Target, cytochrome c from Pseudomonadota: MSRILRNTLLAITAANALAIAPLAVSHLDDKQMMQSYRQSYLALLGLNFGPMVAMVKGEIPWDQERLEAFAEDLDTLMDVDFLRGFPPGSERGTTRAKPEIWDNKDDFANKFADLQKAVESLEDAAETGDREAIAREVAATGDACKACHDDYKSKDYLY

Starting binder: GLSKKEVLRILIKALKTIIKILKKMLKEEEKSGDNSERAKRAKRRIRKTIRKLKRILKRYKKELAAV

Predicted structure:
């Protein structure tokens, strides 16, 4: 394995450590169906967004075709009804979702809508190949992720 | 950390989980017997989302086979 490929894999891993624990996603069962839904969704977002961040930071080589594919997949993921993963009773179990979500559903929905808008702009920028525009939209998308995480993601799993 | 194969396996498992749960939601909507326009739009949206995710899943499986 080349040093470049090894560095790419390290950058992907580092970016994804901030999003979710991939192994936890793989082990949830039907008893925690909505927790599994949410964690799987966030894994998909993190594993598609992380490499784009790494490219923008210069941690892995810029690959325009891969970047466009990641952006397109993120945009497709915005069509998934993420909010449906938060019904009453699903605040317990194996989750990092703060219970405040269930008391602030409108604000949570607004933050997800902000993310949807940011990802749409990112996908549009990715199609242009304009690296500076792409970097700005990656930063804006990261800010939208952070805005939700700051209010609604705990540092530790609940229970 | 994670190899390209490991990342793809995690992506594939996450997609399969989402698709499985969306199919369960769709079946529940179909069993409800609700034929309102809202219920019809909800079912159409779920079906469309499943189709889109299956295309991504097919691509990830092809990528995994090529690694």
């Amino acid at each position: 394995m080349s040093r470049i490929l090894r560095n790419t894999l390290l950058a992907i891993t580092a970016a994804n450590a901030l999003a979710i624990a991939p192994l936890a996603v793989s082990h949830l069962d039907d008893k925690q169906m909505m927790q599994s839904y949410r964690q799987s969704y966030l894994a998909l977002l993190g594993l598609n967004f992380g490499p784009m961040v790494a490219m923008v930071k210069g941690e892995i080589p810029w690959d325009q075709e891969r970047l466009e594919a990641f952006a397109e997949d993120l945009d497709t993921l915005m069509d998934v009804d993420f909010l449906r993963g938060f019904p009453p009773g699903s605040e317990r179990g194996t989750t990092r979702a703060k219970p405040e979500i269930w008391d602030n559903k409108d604000d949570f929905a607004n933050k997800f809508a902000d993310l949807q808008k940011a990802v749409e702009s990112l996908e549009d920028a990715a199609e242009t190949g304009d690296r500076e525009a792409i970097a700005r939209e990656v930063a804006a998308t990261g800010d939208a992720c952070k805005a939700c995480h700051d209010d609604y993601k705990s540092k530790d799993y609940l229970y | 950390g994670l190899s390209k194969k490991e990342v793809l396996r995690i992506l594939i498992k996450a997609l399969k989980t989402i698709i499985k749960i969306l199919k369960k939601m769709l079946k529940e909507e179909e069993k409800s017997g609700d034929n309102s326009e809202r219920a019809k739009r909800a079912k159409r949206r779920i079906r469309k989302t499943i189709r889109k995710l299956k295309r991504i899943l097919k691509r990830y499986k092809k990528e995994l086979a090529a690694v």

All structures and binding changes here are predictions from a computational model, and none is measured.

## Variant 1: L11V + I18M

In the binder's first helix, Leu11 touches the target's Leu44 and Leu47, and Ile18 lies against its Tyr37, Ser40 and Tyr41. Predicted binding deteriorates sharply versus the starting design, which remains the baseline. The model finds no reliable placement for the binder. Shortening one hydrophobic side chain and unbranching another may spoil the fit, but their effects cannot be separated.

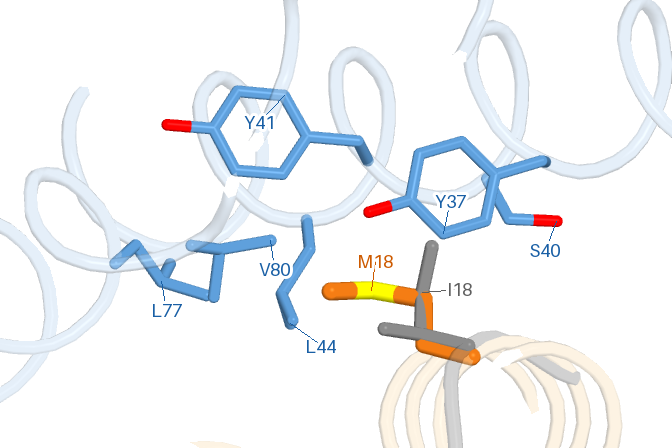
I18M near target Tyr37, Ser40 and Tyr41, with the old side chain gray, the new one orange and target residues blue. Throughout, dashed lines are the polar contacts of just the one model drawn; the text goes by what most predictions agree on, which may be fewer bonds.

## Variant 2: E29Q

Binder Glu29, in the first helix, forms a salt bridge with target Arg84. Binding after E29Q is predicted to be weaker. Gln29 makes no lasting contact, and binder Leu22 loses target Tyr37. Glutamine is similar in size but neutral, so the charge probably matters.

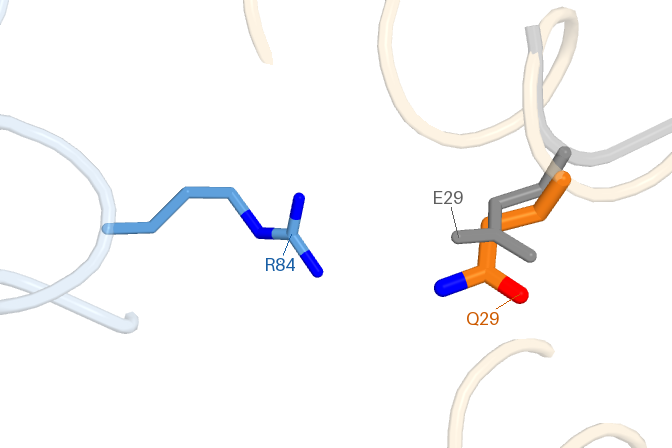
E29Q beside target Arg84.

## Variant 3: L15Y + R59A

Binder Leu15 rests on target Leu44, while Arg59, in the second helix, pairs with target Asp73. There is reason to expect that L15Y + R59A makes binding much weaker. No dependable complex emerges. Tyrosine may crowd the leucine's site and alanine cannot form the salt bridge, so either could be responsible.

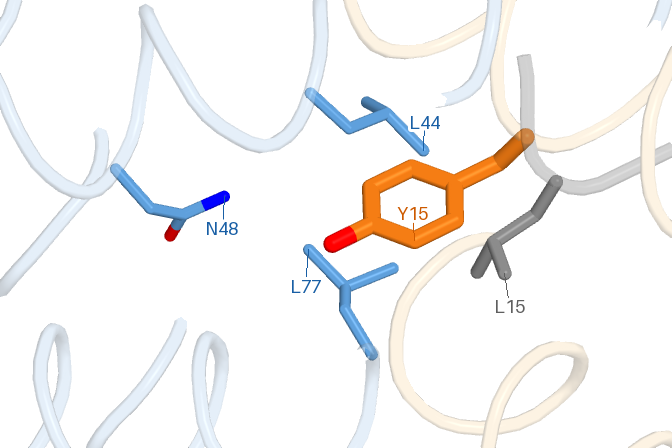
L15Y with target Leu44, Asn48 and Leu77.

## Variant 4: A14T + I21W

On the binder's first helix, Ala14 meets target Ser40 and Leu44, and Ile21 meets target Met33 and Tyr37. According to the structural model, A14T + I21W greatly decreases binding. The binder's position becomes uncertain. Both side chains grow and one may fit poorly, though this variant cannot show which.

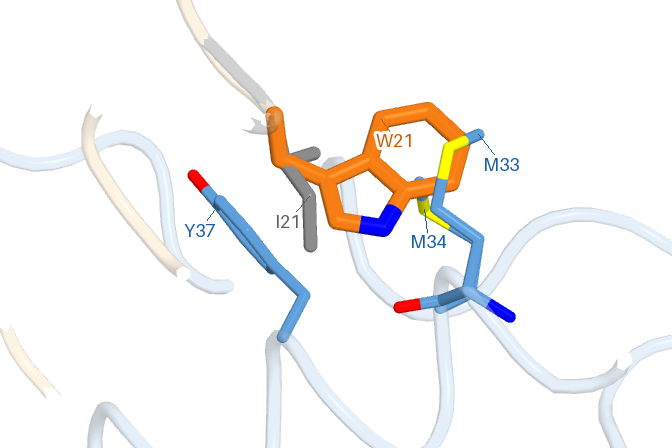
I21W, overlaid on the baseline pose, with target Met33, Met34 and Tyr37.

## Variant 5: K52R

Lys52, in the binder's second helix, touches target Thr76 and forms a salt bridge with Asp79. With K52R, modelled binding deteriorates versus the baseline. Arg52 keeps both interactions and adds a hydrogen bond to Thr76, but binder Leu22 and Met25 lose target Tyr37. Those distant losses may outweigh the local gain.

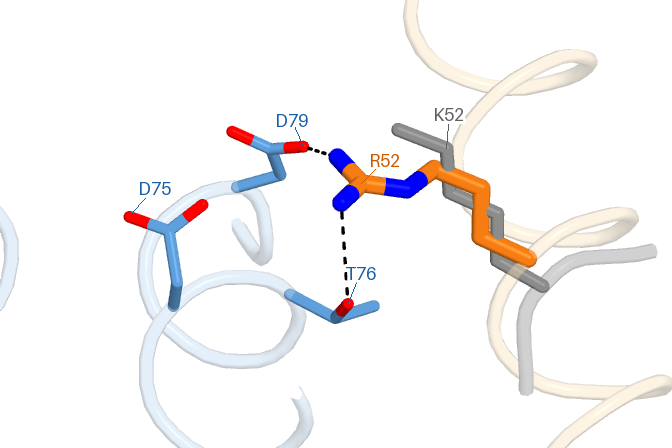
K52R with target Asp75, Thr76 and Asp79.

## Variant 6: L11A + L15R

Binder Leu11 and Leu15 both contact target Leu44, and Leu11 also reaches Leu47. Predicted binding after L11A + L15R is far weaker. The model cannot settle on a bound arrangement. Together, the substitutions remove nonpolar surface and put a charge beside the target's leucines, which plausibly disrupts this hydrophobic patch.

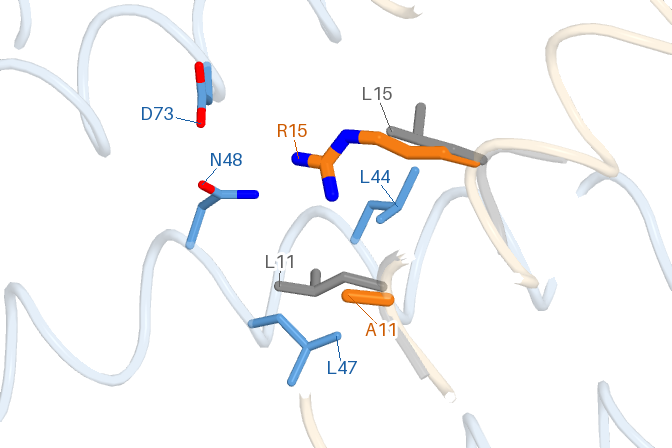
L11A + L15R near target Leu44, Leu47, Asn48 and Asp73.

## Variant 7: K13H + T49Y

Binder Lys13 touches Ser26 in a target loop, and second-helix Thr49 touches Val80 in another. K13H + T49Y is expected to make binding neither stronger nor weaker, so the baseline stands. His13 contacts target Val25 instead, and Tyr49 spreads across Asp79, Val80 and Asp81. Binder Ile10 loses target Pro22 and Met25 loses Tyr37, so gains and losses may cancel.

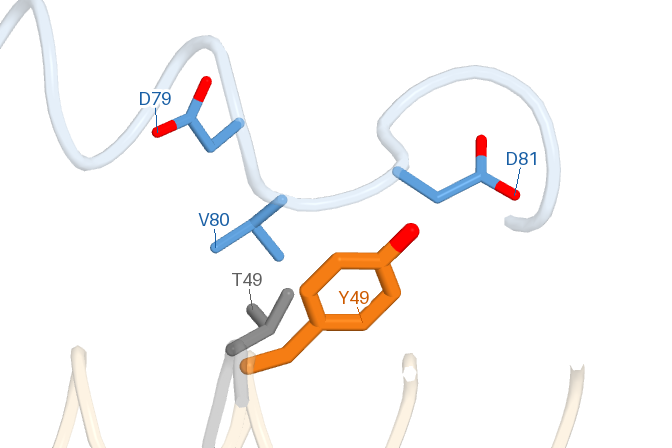
T49Y with target Asp79, Val80 and Asp81.

## Variant 8: L22F

Leu22, in the binder's first helix, leans on target Tyr37. According to the model, L22F decreases binding substantially. Phe22 keeps Tyr37 and reaches Val80, but the binder moves, and its Ile10, Lys13 and Lys24 lose target Pro22, Ser26 and Met33, respectively. The ring seems to need more room than the original pose allows.

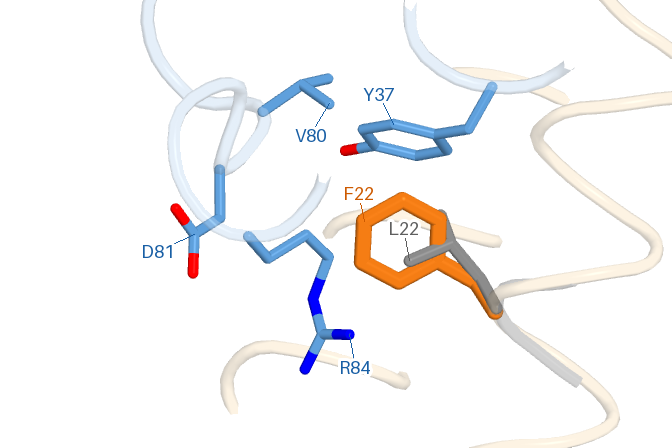
L22F, with the old binder overlaid on the new pose, near target Tyr37, Val80 and Arg84.

## Variant 9: L2A + T17S

Binder Leu2 sits in a loop with no persistent target contact, while first-helix Thr17 lies against target Ser36 and Ser40. Computed binding deteriorates markedly versus the baseline. Ala2 also stays clear of the target, Ser17 hydrogen-bonds to both serines, and binder Lys13 loses target Ser26. Threonine's methyl group may matter, but L2A could contribute, and the contacts do not explain so large a drop.

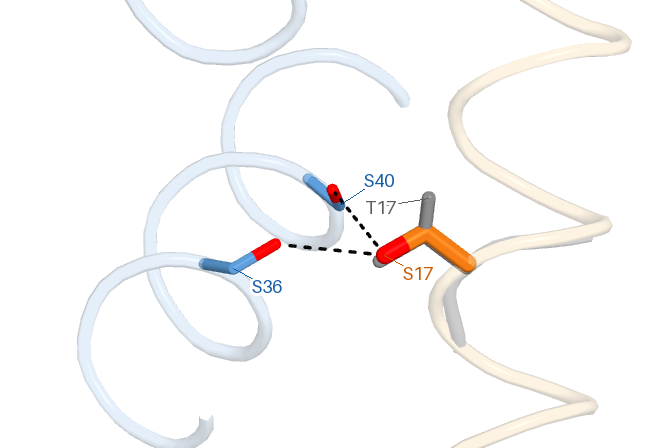
T17S with target Ser36 and Ser40.

## Variant 10: K13L + R59I

Binder Lys13 contacts target Ser26, and binder Arg59 forms its salt bridge with target Asp73. Binding after K13L + R59I is predicted to be much weaker. The model offers no trustworthy docking. Losing the bridge is a plausible cause, although neither substitution is tested alone.

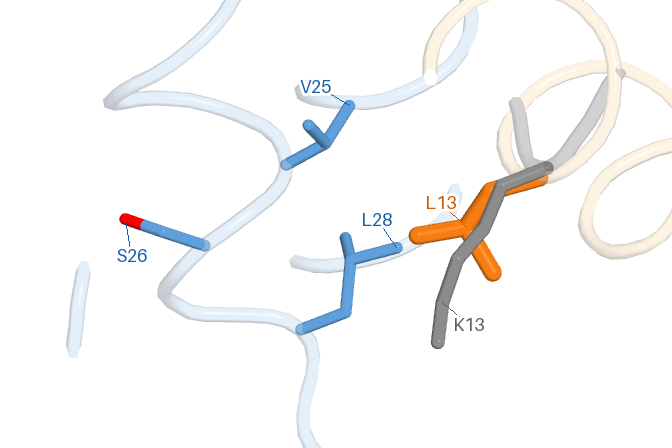
K13L near target Val25, Ser26 and Leu28.

## Variant 11: L11M + R59K

Binder Leu11 touches target Leu44 and Leu47, and Arg59 pairs with target Asp73. There is reason to expect that L11M + R59K makes binding far weaker. Met11 and Lys59 retain those interactions, yet binder Thr17, Met25 and Ile56 lose target Ser36, Tyr37 and Asp73, respectively. Exact shape may matter at one or both positions, beyond hydrophobicity or charge.

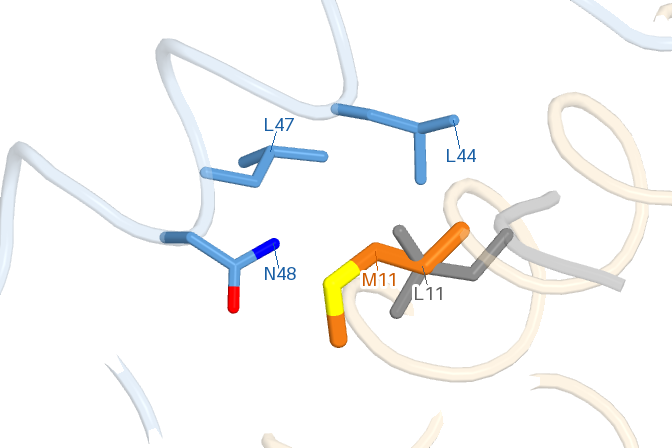
L11M with target Leu44, Leu47 and Asn48.

## Variant 12: Y60T

Tyr60, late in the binder's second helix, hydrogen-bonds to target Asn48 and Asp73. According to the model, Y60T strongly decreases binding. Thr60 holds no target contact, and binder Leu11 loses target Leu44. Threonine has a hydroxyl too, but apparently lacks the reach to use it here.

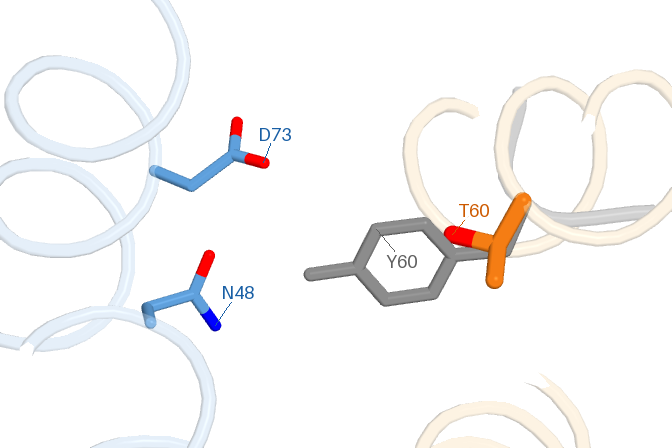
Y60T with target Asn48 and Asp73.

## Variant 13: I10M + Y60P

Binder Ile10 touches target Pro22 and Leu47, while Tyr60 bonds to target Asn48 and Asp73. Predicted binding deteriorates steeply versus the baseline, and the complex is left unresolved. Proline removes the hydroxyl and tends to break helices, which could suffice. The role of Met10 is unknown.

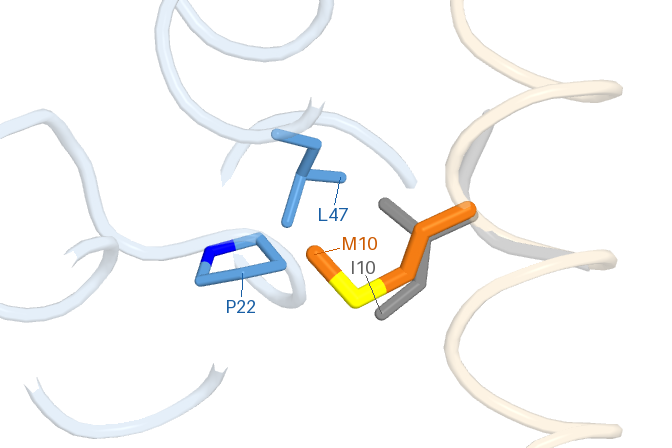
I10M, overlaid on the baseline pose, with target Pro22 and Leu47.

## Variant 14: T49V

Binder Thr49 rests against target Val80. Binding after T49V is predicted to be stronger, and this variant becomes the baseline. Val49 touches both Asp79 and Val80, although binder Tyr60 loses its hydrogen bond to target Asp73. Replacing a hydroxyl with a methyl preserves the branched shape and probably suits the nonpolar Val80 better.

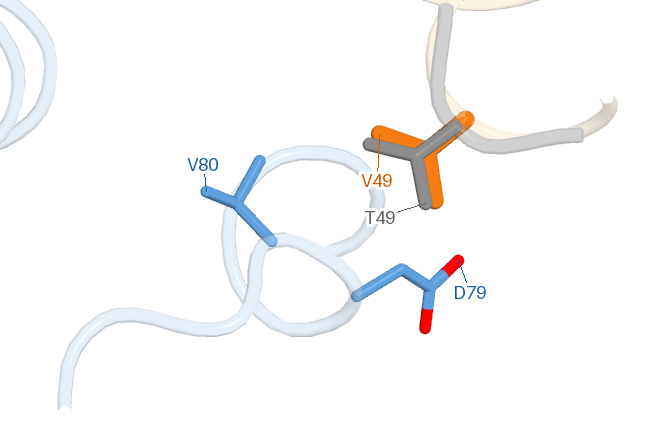
T49V with target Asp79 and Val80.

## Variant 15: I18F + K20N

Binder Ile18 sits against target Tyr37, Ser40 and Tyr41, and Lys20 forms a salt bridge with target Asp30. I18F + K20N is expected to make binding much weaker than the new baseline. Phe18 additionally reaches Leu44 and Val80, while Asn20 loses the bridge.

The binder shifts: its Ile21 gains target Ser36, and its Arg45 gains Asp81 and the Asp79 backbone, but its Leu11, Ala14 and Thr17 lose Leu44, Ser40 and Ser36, respectively. The ring may displace the helix, though the missing charge could also count.

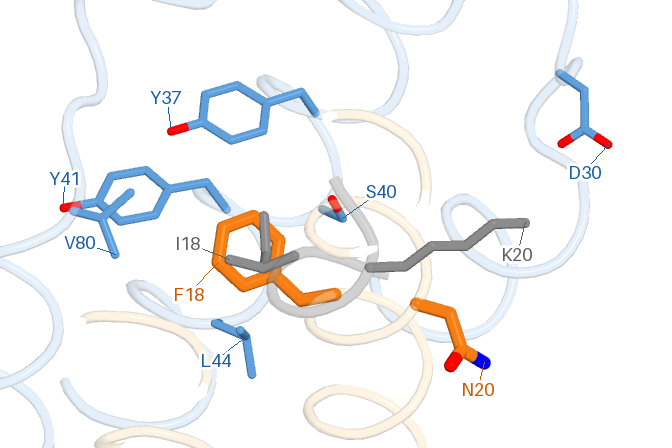
I18F + K20N near target Asp30, Tyr37, Ser40 and Tyr41.

## Variant 16: A14E + M25W

Binder Ala14 touches target Ser40 and Leu44, and Met25 touches target Met34, Tyr37 and Arg84. According to the model, A14E + M25W increases binding, and both substitutions join T49V in the baseline. Glu14 keeps alanine's contacts, reaches Ala43 and hydrogen-bonds to Ser40. Trp25 meets the same partners as methionine, with a broader surface.

Binder Ile18 gains target Val80, while Ile10, Leu11 and Thr17 lose Pro22, Leu44 and Ser36, respectively. The hydrogen bond, the ring or both may drive the improvement.

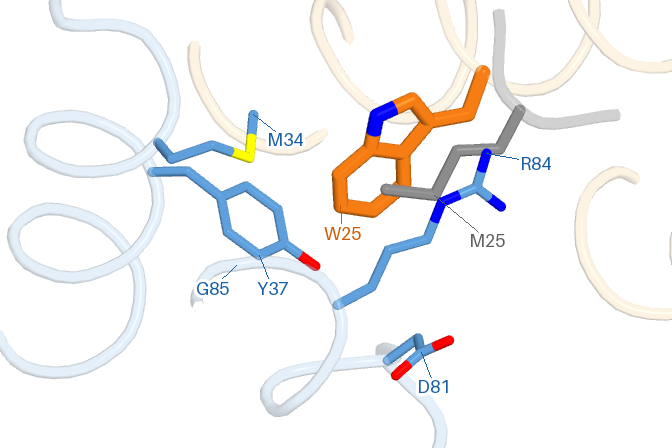
M25W with target Met34, Tyr37 and Arg84.

## Variant 17: I18A

Binder Ile18 now contacts target Tyr37, Ser40, Tyr41 and Val80. With I18A, modelled binding deteriorates severely versus the baseline. Ala18 only grazes Tyr37 and Leu44, and the binder changes position. A lone methyl probably leaves this central site underfilled.

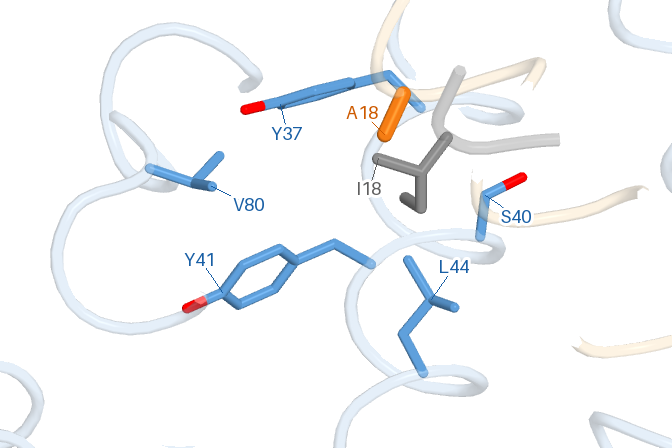
I18A with target Tyr37, Tyr41, Leu44 and Val80.

## Variant 18: K24A

Lys24, in the binder's first helix, touches target Met33. Predicted binding after K24A is about the same, and the baseline keeps lysine. Ala24 no longer engages the target, suggesting that this contact contributes little.

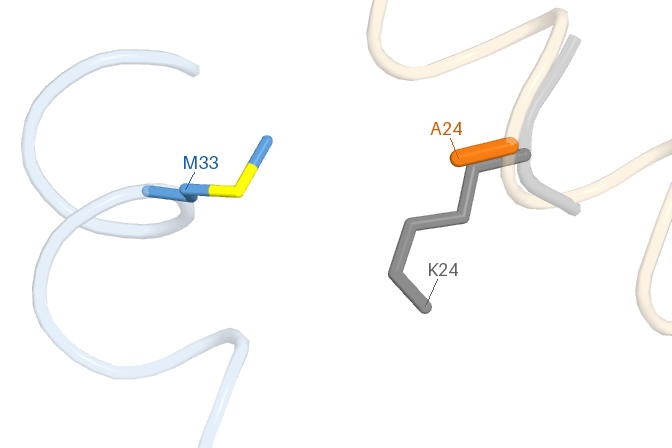
K24A beside target Met33.

## Variant 19: I18V

Binder Ile18 lies among target Tyr37, Ser40, Tyr41 and Val80. There is reason to expect that I18V makes binding neither stronger nor weaker, and isoleucine stays. Val18 keeps Tyr37, Ser40 and Tyr41 and trades Val80 for Leu44, while binder Ile21 gains target Met34. Valine seems to preserve enough branched, nonpolar bulk to fill the site.

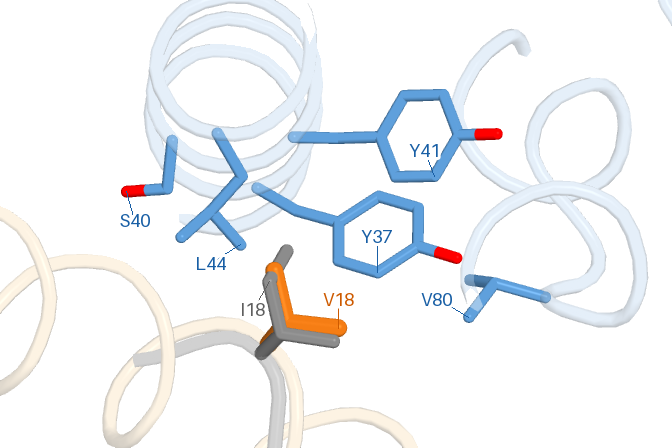
I18V with target Tyr37, Ser40, Tyr41, Leu44 and Val80.

## The final design

The best design is variant 16, carrying A14E + M25W + T49V. It is predicted to bind more strongly than the starting design, with a confidently modelled interface.

Final binder: GLSKKEVLRILIKELKTIIKILKKWLKEEEKSGDNSERAKRAKRRIRKVIRKLKRILKRYKKELAAV

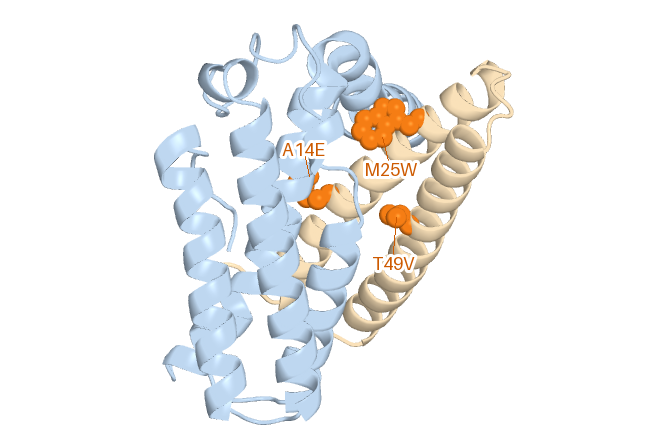
The final complex, with the target pale blue, the binder pale orange and the substituted side chains as orange spheres.

## What the target wants

The predictions favor a largely hydrophobic first helix along the target's Met33 to Leu47 stretch. Binder position 18 suits a medium, branched side chain, isoleucine or valine, against target Tyr37 and Tyr41. Leucine outperforms phenylalanine at 22. Ile10, Leu11, Leu15, Thr17 and Ile21 appear worth keeping, though each is changed only in pairs. Glu14 at target Ser40 and Trp25 at Met34, Tyr37 and Arg84 are favored together, while Lys24 appears dispensable.

On the binder's second helix, the predictions favor nonpolar valine over threonine at 49, facing target Val80, and tyrosine at 60, long enough to hydrogen-bond to target Asn48. Complementary charges flank the hydrophobic contacts: binder Glu29 with target Arg84, Lys52 with Asp79 and, on evidence from paired substitutions only, Arg59 with Asp73.

The predictions argue against underfilling position 18, enlarging 22, neutralizing 29 or shortening 60. Conservative swaps also deserve caution, since a side chain can add a local contact while the rest of the binder loses its fit.